# Mutational analysis of an antibody Fv against a RelE/ParE family toxin

Target, a type II toxin-antitoxin system RelE/ParE family toxin from Frigoriflavimonas asaccharolytica (possibly one domain): MVGKITFTSRFIQQLDYLQQALYQEKYFSSIENVDVYIDKIYDYIEENIEKPTVRKNNQAKFKKHGKKYLKYKANQRTTWYIFFDDKDGKFLVNYIINNHSHTFSELL

Starting Fv: VH: QVQLVETGGGLVQPGGSLRLSCEASEINFSDDYMTWVRQAPGKGLEWVSLIFPDGRPYLSDSLKGRFTVSRDNSKNTMNLEMNSLRAGDTAVYYCARASDDGDIPMDVWGQGTTVTVSS VL: AIQLTQSPSSLSASVGDRVTITCQATHDLLDVLNWYQQKPGKAPKLLIYDADILHTGVPSRFSGSGFGTTFTFTISSLQPEDIATYFCHQPYLYVDIFGPGTKVEIK

Co-folded model of the target and the binder:
């Protein structure tokens, strides 16, 4: 249910930080490519959050960010972990990290 | 059926050069991440280089300046140019691929080509 | 630098035994750790990726687990064809890091 996904201000701030970091480090050839990269993260969440392949979050250090998570392999080198909760068909997306730095919001 | 074949190995003297090639068949090479991994006799696996689908190359820090990796997507090939070879470069050299459109890491490996650096 | 270690470096066990290999990382890998099998004279073969996902065609006696810095690989009932060296592997940024390998033999 696309219209039933809520993103917390923390999650939005994390993606805004990621966007700024990608601009500054020039990981992509253009600003438009950075925006497409961020849009793909949001698109992945929308397309996959209702699928049975979502994972239960059993890790103590991430427990506060939600009971479930999505894995988005953006490419062969970068995997995003997106933590969320669901109630009554609605989804609250709380937190994101990657396999290079799990304290993402503090590193960029 | 997906296959990778390495060629270009052989016996070379210290200071010499070799060019290794990895040819891919029956796979979509242009989407693949391609990797060189070497294994000295009786030793473990050592990463040599990675080249992205778009041609961005990365090499092991210890091999930068001596080795270069490239790809030609129109010929389904990846190449490893090895210069200033040393005895420590003696190994079996494998190529491997990971598809960009899948979640699976290096799942296809060649059988390897042997490089021997000996005086 | 990121390093992987494996224990034991070698082991010998009987057919039917349960075998466990440990991989230890210097950095938190989350679940991005893979296991490869290499039989003598052959290229490596992917068995398990992302800590616990069995690659297509790999027998169910192989399994993996772990998250963070410690990962385990298990053969539930060792078979003669499982004689090999087993490597853990981690793709990090632009680099592929391999553990030193664990040689598994039959008594």
């Amino acid at each position: 249910m696309v219209g039933k996904i809520t993103f917390t201000s923390r999650f939005i701030q994390q993606l805004d930080y990621l966007q700024q970091a990608l601009y500054q480090e020039k990981y992509f050839s253009s600003i438009e490519n950075v925006d497409v990269y961020i849009d793909k993260i949001y698109d992945y969440i929308e397309e996959n959050i209702e699928k049975p392949t979502v994972r239960k979050n059993n890790q103590a250090k991430f427990k506060k960010h939600g009971k479930k998570y999505l894995k988005y392999k953006a490419n062969q080198r970068t995997t995003w972990y997106i933590f969320f909760d669901d109630k009554d068909g609605k989804f609250l997306v709380n937190y994101i990290i990657n396999n290079h730095s799990h304290t993402f919001s503090e590193l960029l | 059926q997906v296959q990778l074949v390495e060629t270009g190995g052989g016996l070379v003297q210290p200071g010499g050069s070799l060019r290794l090639s990895c040819e891919a068949s029956e796979i979509n090479f242009s989407d693949d991440y391609m990797t060189w991994v070497r294994q000295a006799p009786g030793k473990g696996l050592e990463w040599v280089s990675l080249i992205f689908p778009d041609g961005r190359p990365y090499l092991s820090d210890s091999l930068k300046g001596r080795f270069t990796v490239s790809r030609d997507n129109s010929k389904n090939t990846m190449n490893l140019e090895m210069n200033s070879l040393r005895a420590g470069d003696t190994a079996v050299y494998y190529c491997a691929r990971a598809s960009d459109d899948g979640d699976i890491p290096m799942d296809v490996w060649g059988q390897g080509t042997t490089v021997t650096v000996s005086s | 630098a990121i390093q992987l270690t494996q224990s034991p470096s070698s082991l010998s066990a009987s057919v039917g035994d349960r075998v466990t290999i440990t991989c230890q990382a210097t950095h938190d890998l989350l679940d991005v750790l893979n296991w490869y099998q290499q039989k003598p004279g052959k290229a490596p073969k992917l068995l398990i990726y992302d800590a616990d996902i069995l690659h297509t065609g790999v027998p169910s006696r192989f399994s993996g687990s772990g998250f963070g810095t410690t990962f385990t690989f298990t053969i539930s009932s060792l078979q003669p064809e499982d004689i090999a060296t087993y490597f853990c592997h981690q793709p990090y940024l632009y680099v592929d890091i391999f553990g030193p390998g664990t040689k598994v033999e039959i008594k």

The target site spanned residues 25–32, 55–81 and 97–107 in part, combining loops, strands and helices. Antibody residues are labelled VH or VL and numbered sequentially along each chain; unlabelled residues are the target's. All structures and binding effects were computed, not measured. The starting Fv, which could not be placed reliably on the target, was the first lead.

## Mutant 1

VH changed R to K at position 56 and I to G at 104, and VL changed Y to L at 94. The predicted grip loosened. With neither Fv reliably placed, contacts offered no explanation.

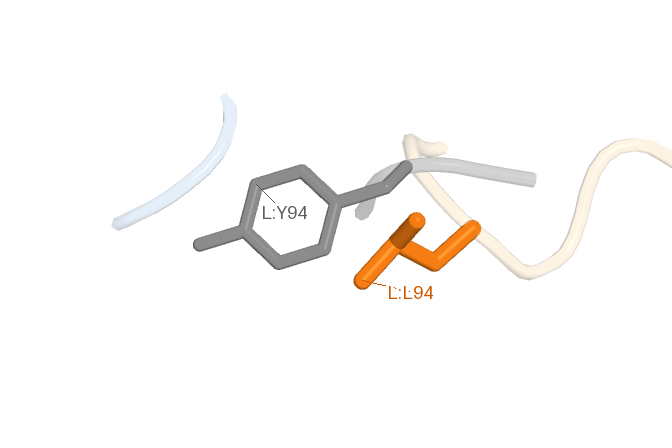
VL Y to L at 94, with the old binder overlaid on the new pose and no target residue near enough to draw (close-ups show old side chains gray, new ones orange and target residues blue). Only one of the repeated predictions is pictured each time, with dashes for its possible hydrogen bonds; only those that persist from model to model count as bonds in the text.

## Mutant 2

With Y to T at VH position 33, D to Q at VL 28 and L to Y at VL 93, binding was expected to weaken. CDR-H1 lost an aromatic ring and CDR-L3 gained one, but placement remained uncertain.

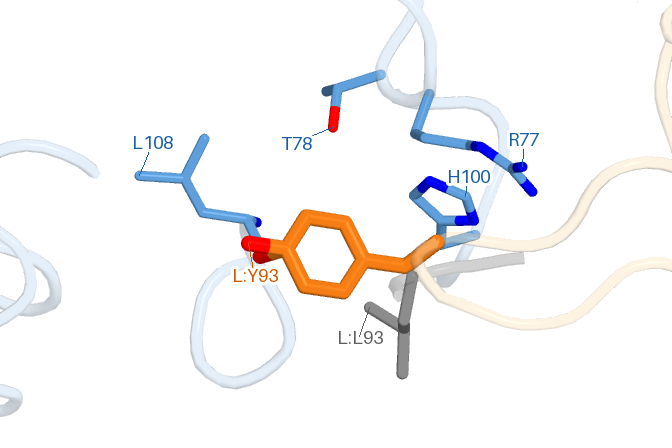
VL L to Y at 93, with target R77, T78 and H100.

## Mutant 3

This mutant combined Y to M at VH position 33, L to V at VH 50 and Y to N at VL framework position 49. It looked like a worse predicted binder than the current lead. All three side chains shrank, with unresolved effects on contacts.

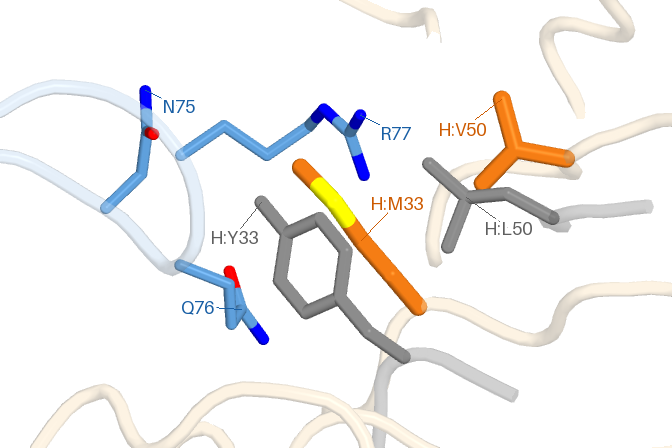
VH Y to M at 33 and L to V at 50, with target N75, Q76 and R77.

## Mutant 4

For predicted binding, R to G at VH position 56, D to L at VL 28 and Y to F at VL 94 were roughly neutral together. Removing two charges and a hydroxyl left the orientation unsettled and the lead unchanged.

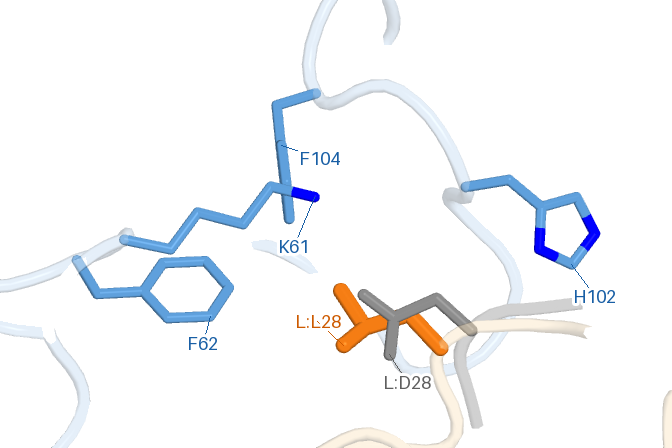
VL D to L at 28, with target K61, F62 and H102.

## Mutant 5

VH changed Y to H at position 33, and VL changed D to H at 28 and Y to Q at 94. The modelled grip slackened. Smaller polar residues replaced both tyrosines without defining an interface.

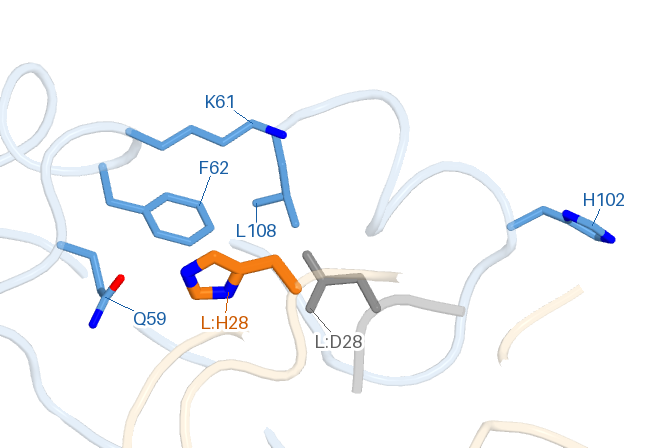
VL D to H at 28, with target K61, F62 and H102.

## Mutant 6

When Y to K at VH position 33, P to I at VH 105 and L to Y at VL 93 were applied, predicted binding weakened. Losing proline may have freed CDR-H3, but no dependable structure supported this.

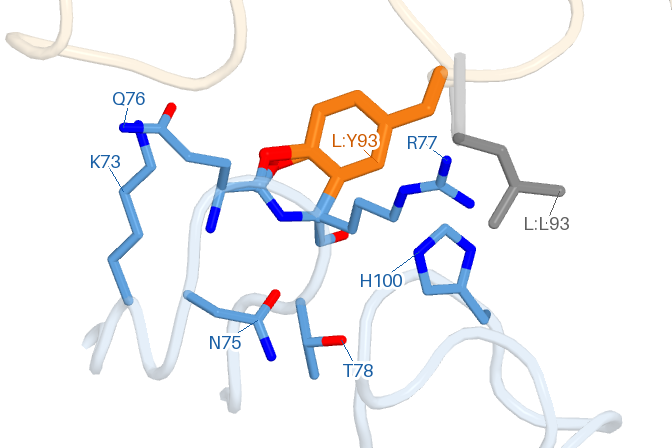
VL L to Y at 93, old binder overlaid on the new pose, with target Q76, R77 and H100.

## Mutant 7

VL changed L to I at position 30 and V to L at 95, giving a poorer predicted binder. These conservative CDR-L1 and CDR-L3 mutations left the binding mode undetermined.

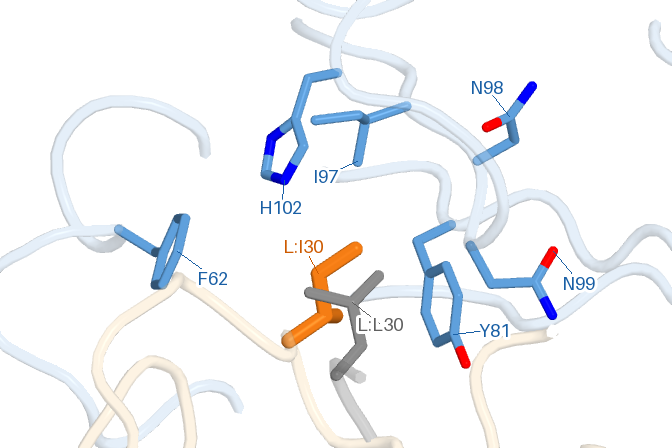
VL L to I at 30, with target F62, Y81 and I97.

## Mutant 8

Y to T at VH position 33, D to H at VH 100 and L to V at VL 30 were approximately neutral for computed binding. No credible interface emerged, and none was retained.

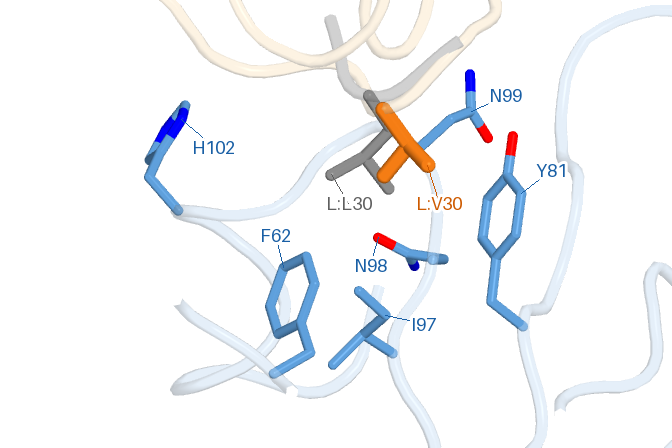
VL L to V at 30, with target F62, Y81 and I97.

## Mutant 9

With S to W at VH position 99 and D to L at VL 31, the predicted hold loosened. Added hydrophobic bulk in CDR-H3 and CDR-L1 did not anchor the Fv.

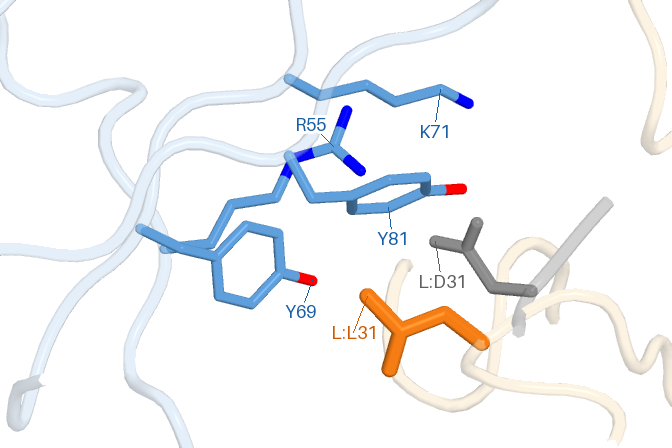
VL D to L at 31, with target R55, K71 and Y81.

## Mutant 10

VH changed Y to R at position 33 and S to T at 99, and VL changed I to Y at 53. Binding was expected to weaken. Placement was too uncertain to identify partners for the new charge or ring.

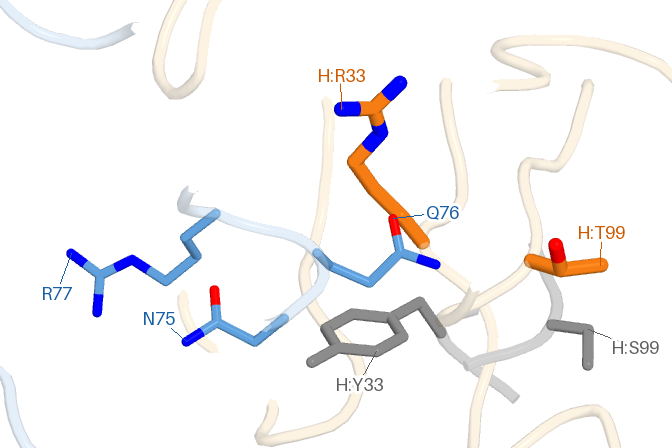
VH Y to R at 33 and S to T at 99, with target N75, Q76 and R77.

## Mutant 11

The mutant with L to I at VL position 30 and I to N at VL 53 appeared a weaker binder in the model. CDR-L2 became more polar, but no trustworthy contacts explained the decline.

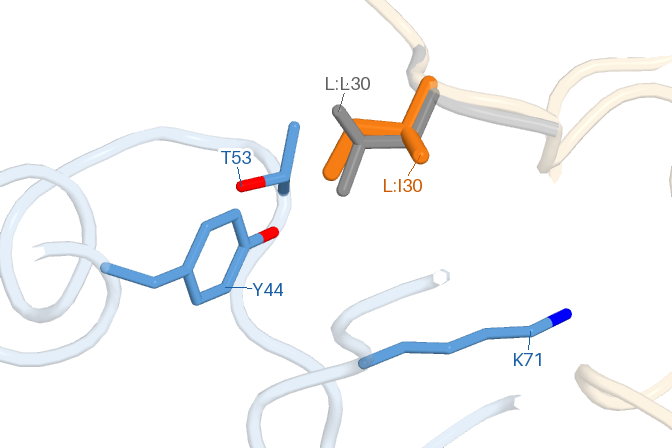
VL L to I at 30, old binder overlaid on the new pose, with target Y44, T53 and K71.

## Mutant 12

Together, I to G at VH position 104, V to I at VL 32 and L to M at VL 93 were detrimental to predicted binding. Glycine may have made CDR-H3 more flexible, but the complex stayed ill-defined. The starting Fv remained the lead.

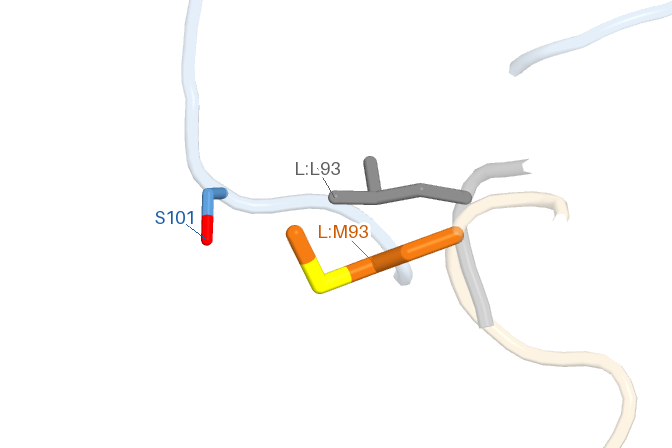
VL L to M at 93, old binder overlaid on the new pose, with target S101.

## Mutant 13

VL changed L to F at position 30 and P to K at 91. The predicted grip tightened greatly, and this mutant became the current lead.

A well-defined complex appeared. In CDR-L1, VL F30 nestled against target F62, Y81, I97 and N99, a largely aromatic and aliphatic patch that plausibly suited a broad ring. In CDR-L3, VL K91 hydrogen-bonded to Q76, including its backbone, and lay against R77. Either mutation could have driven the gain.

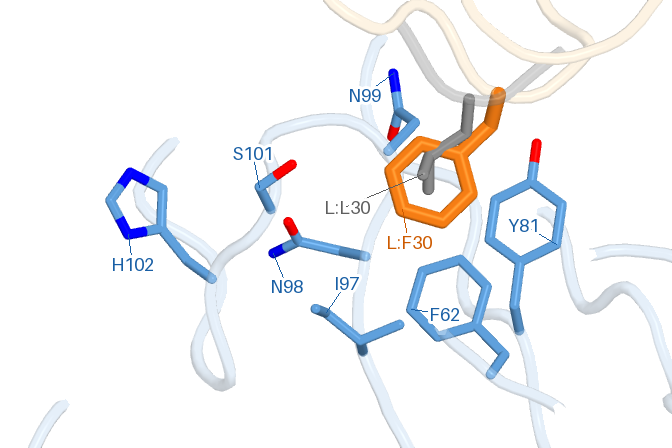
VL L to F at 30, with target F62, Y81, I97 and N99.

## Mutant 14

When D to P at VH position 103, I to V at VH 104 and K to P at VL 91 were applied, predicted binding strengthened. All three were carried forward.

Both CDR-H3 positions kept their backbone hydrogen bonds, VH 103 to target K73 and VH 104 to Q76, although the former stopped packing against K73. The restored VL P91 only grazed Q76 and R77, and VL L93 lost its backbone bonds to R77 and H100. VL D50 gained contact with K71. These changes did not readily explain the improvement, though proline may have stiffened CDR-H3. VL K91 was dispensable here, suggesting that VL F30 mattered more in mutant 13.

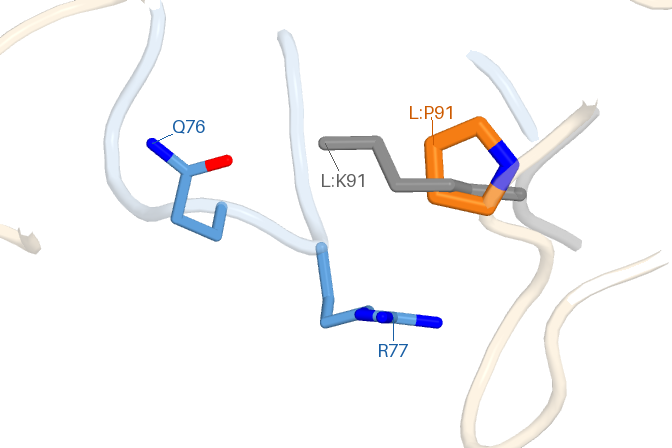
VL K to P at 91, with target Q76 and R77.

## Mutant 15

VH changed G to P at position 102 and V to G at 104, and VL changed V to D at 32. The result looked like a far worse predicted binder than the current lead and was discarded.

The defined interface disappeared. VH G102 and V104 had made backbone hydrogen bonds to target Q76, and VL V32 had rested against N99. Moving rigidity and flexibility around CDR-H3 may have distorted it, or aspartate may have been costly to bury; the causes could not be separated.

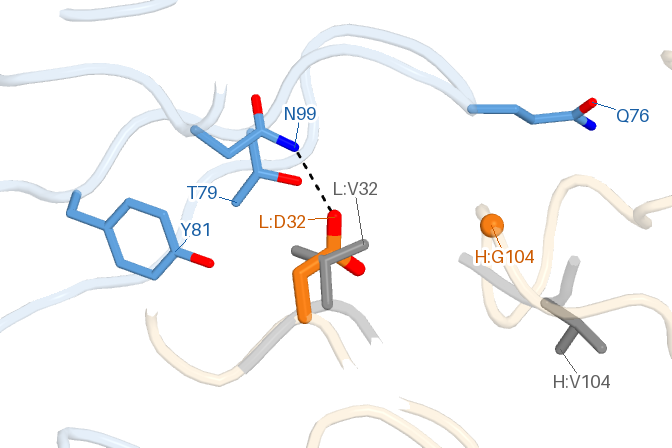
VL V to D at 32 and VH V to G at 104, with target Q76, Y81 and N99.

## Mutant 16

R to K at VH position 56, D to Y at VH 100 and Y to G at VL 92 were jointly beneficial for predicted binding, yielding a new lead.

VH D100 had only brushed target N75 and Q76. The tyrosine lay against I31, E32 and N75, hydrogen-bonded to E32 and paired backbones with Q76. A neutral, hydroxyl-bearing ring probably suited this hydrophobic and acidic spot better than a carboxylate. VL 92 traded packing against H100 for a backbone bond to R77, while VH 56 stayed peripheral.

In CDR-H2, VH P53 reached I31 and VH D54 bonded to the S30 backbone. VH S99 and G102 lost their backbone bonds to Q76, and VH P103 exchanged its bond to K73 for packing. No mutation was tested alone.

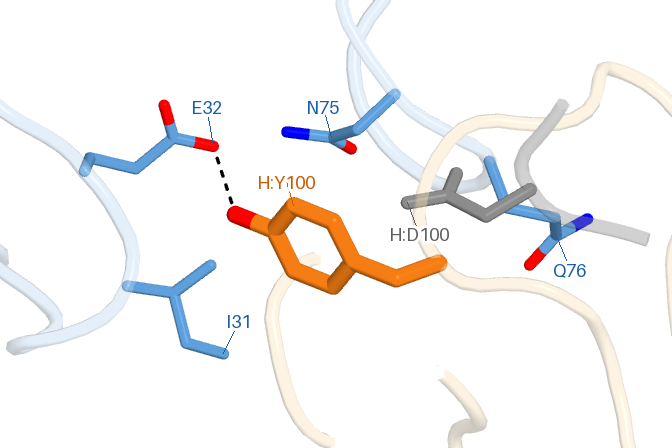
VH D to Y at 100, with target I31, E32, N75 and Q76.

## Mutant 17

VH changed K to R at position 56, and VL changed F to L at 30 and L to G at 93. The modelled grip loosened sharply, and the mutations were rejected.

VL L30 still met target F62, Y81, I97 and N99 but lost N98. VL L93 had packed against Y27, H100 and F104, whereas glycine merely skimmed H100, F104 and E106. VH R56 made no consistent contact. The backbone bonds lost in mutant 16 returned, but VH P53, D54 and Y100 lost their contacts with I31 or the S30 backbone. Reduced packing across both chains probably outweighed the recovered bonds.

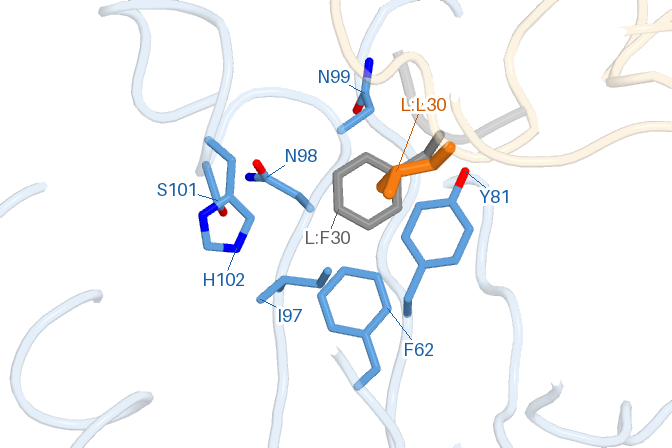
VL F to L at 30, with target F62, Y81, I97 and N98.

## Final design and target preferences

Mutant 16 was the best design, with a confidently modelled interface and far better predicted binding than the start. It carried VH K56, Y100, P103 and V104, and VL F30 and G92.

Final Fv: VH: QVQLVETGGGLVQPGGSLRLSCEASEINFSDDYMTWVRQAPGKGLEWVSLIFPDGKPYLSDSLKGRFTVSRDNSKNTMNLEMNSLRAGDTAVYYCARASYDGPVPMDVWGQGTTVTVSS VL: AIQLTQSPSSLSASVGDRVTITCQATHDLFDVLNWYQQKPGKAPKLLIYDADILHTGVPSRFSGSGFGTTFTFTISSLQPEDIATYFCHQPGLYVDIFGPGTKVEIK

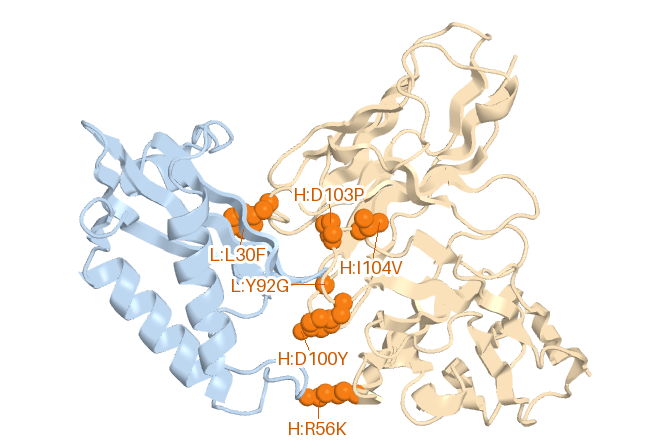
The final complex, with the target pale blue, the binder pale orange and side chains differing from the start as orange spheres.

The predictions favored an aromatic ring at VL 30 against target F62, Y81 and I97, tyrosine at VH 100 beside I31 and E32, and a hydrophobic side chain at VL 93 against Y27, H100 and F104. Acidic residues complemented the basic surface through salt bridges: VL D28 with K61, VL D31 with R55 and K71, VL D50 with K71 and K73, and VL D96 with R77. Target Q76 and R77 were central, contacting VH Y33 and forming hydrogen bonds with the CDR-H3 and CDR-L3 backbones, respectively.

The predictions disfavored shrinking VL 30 and 93, and combining a charge at VL 32 with proline at VH 102 and glycine at VH 104. Because mutations were always grouped, these individual preferences remained inferences.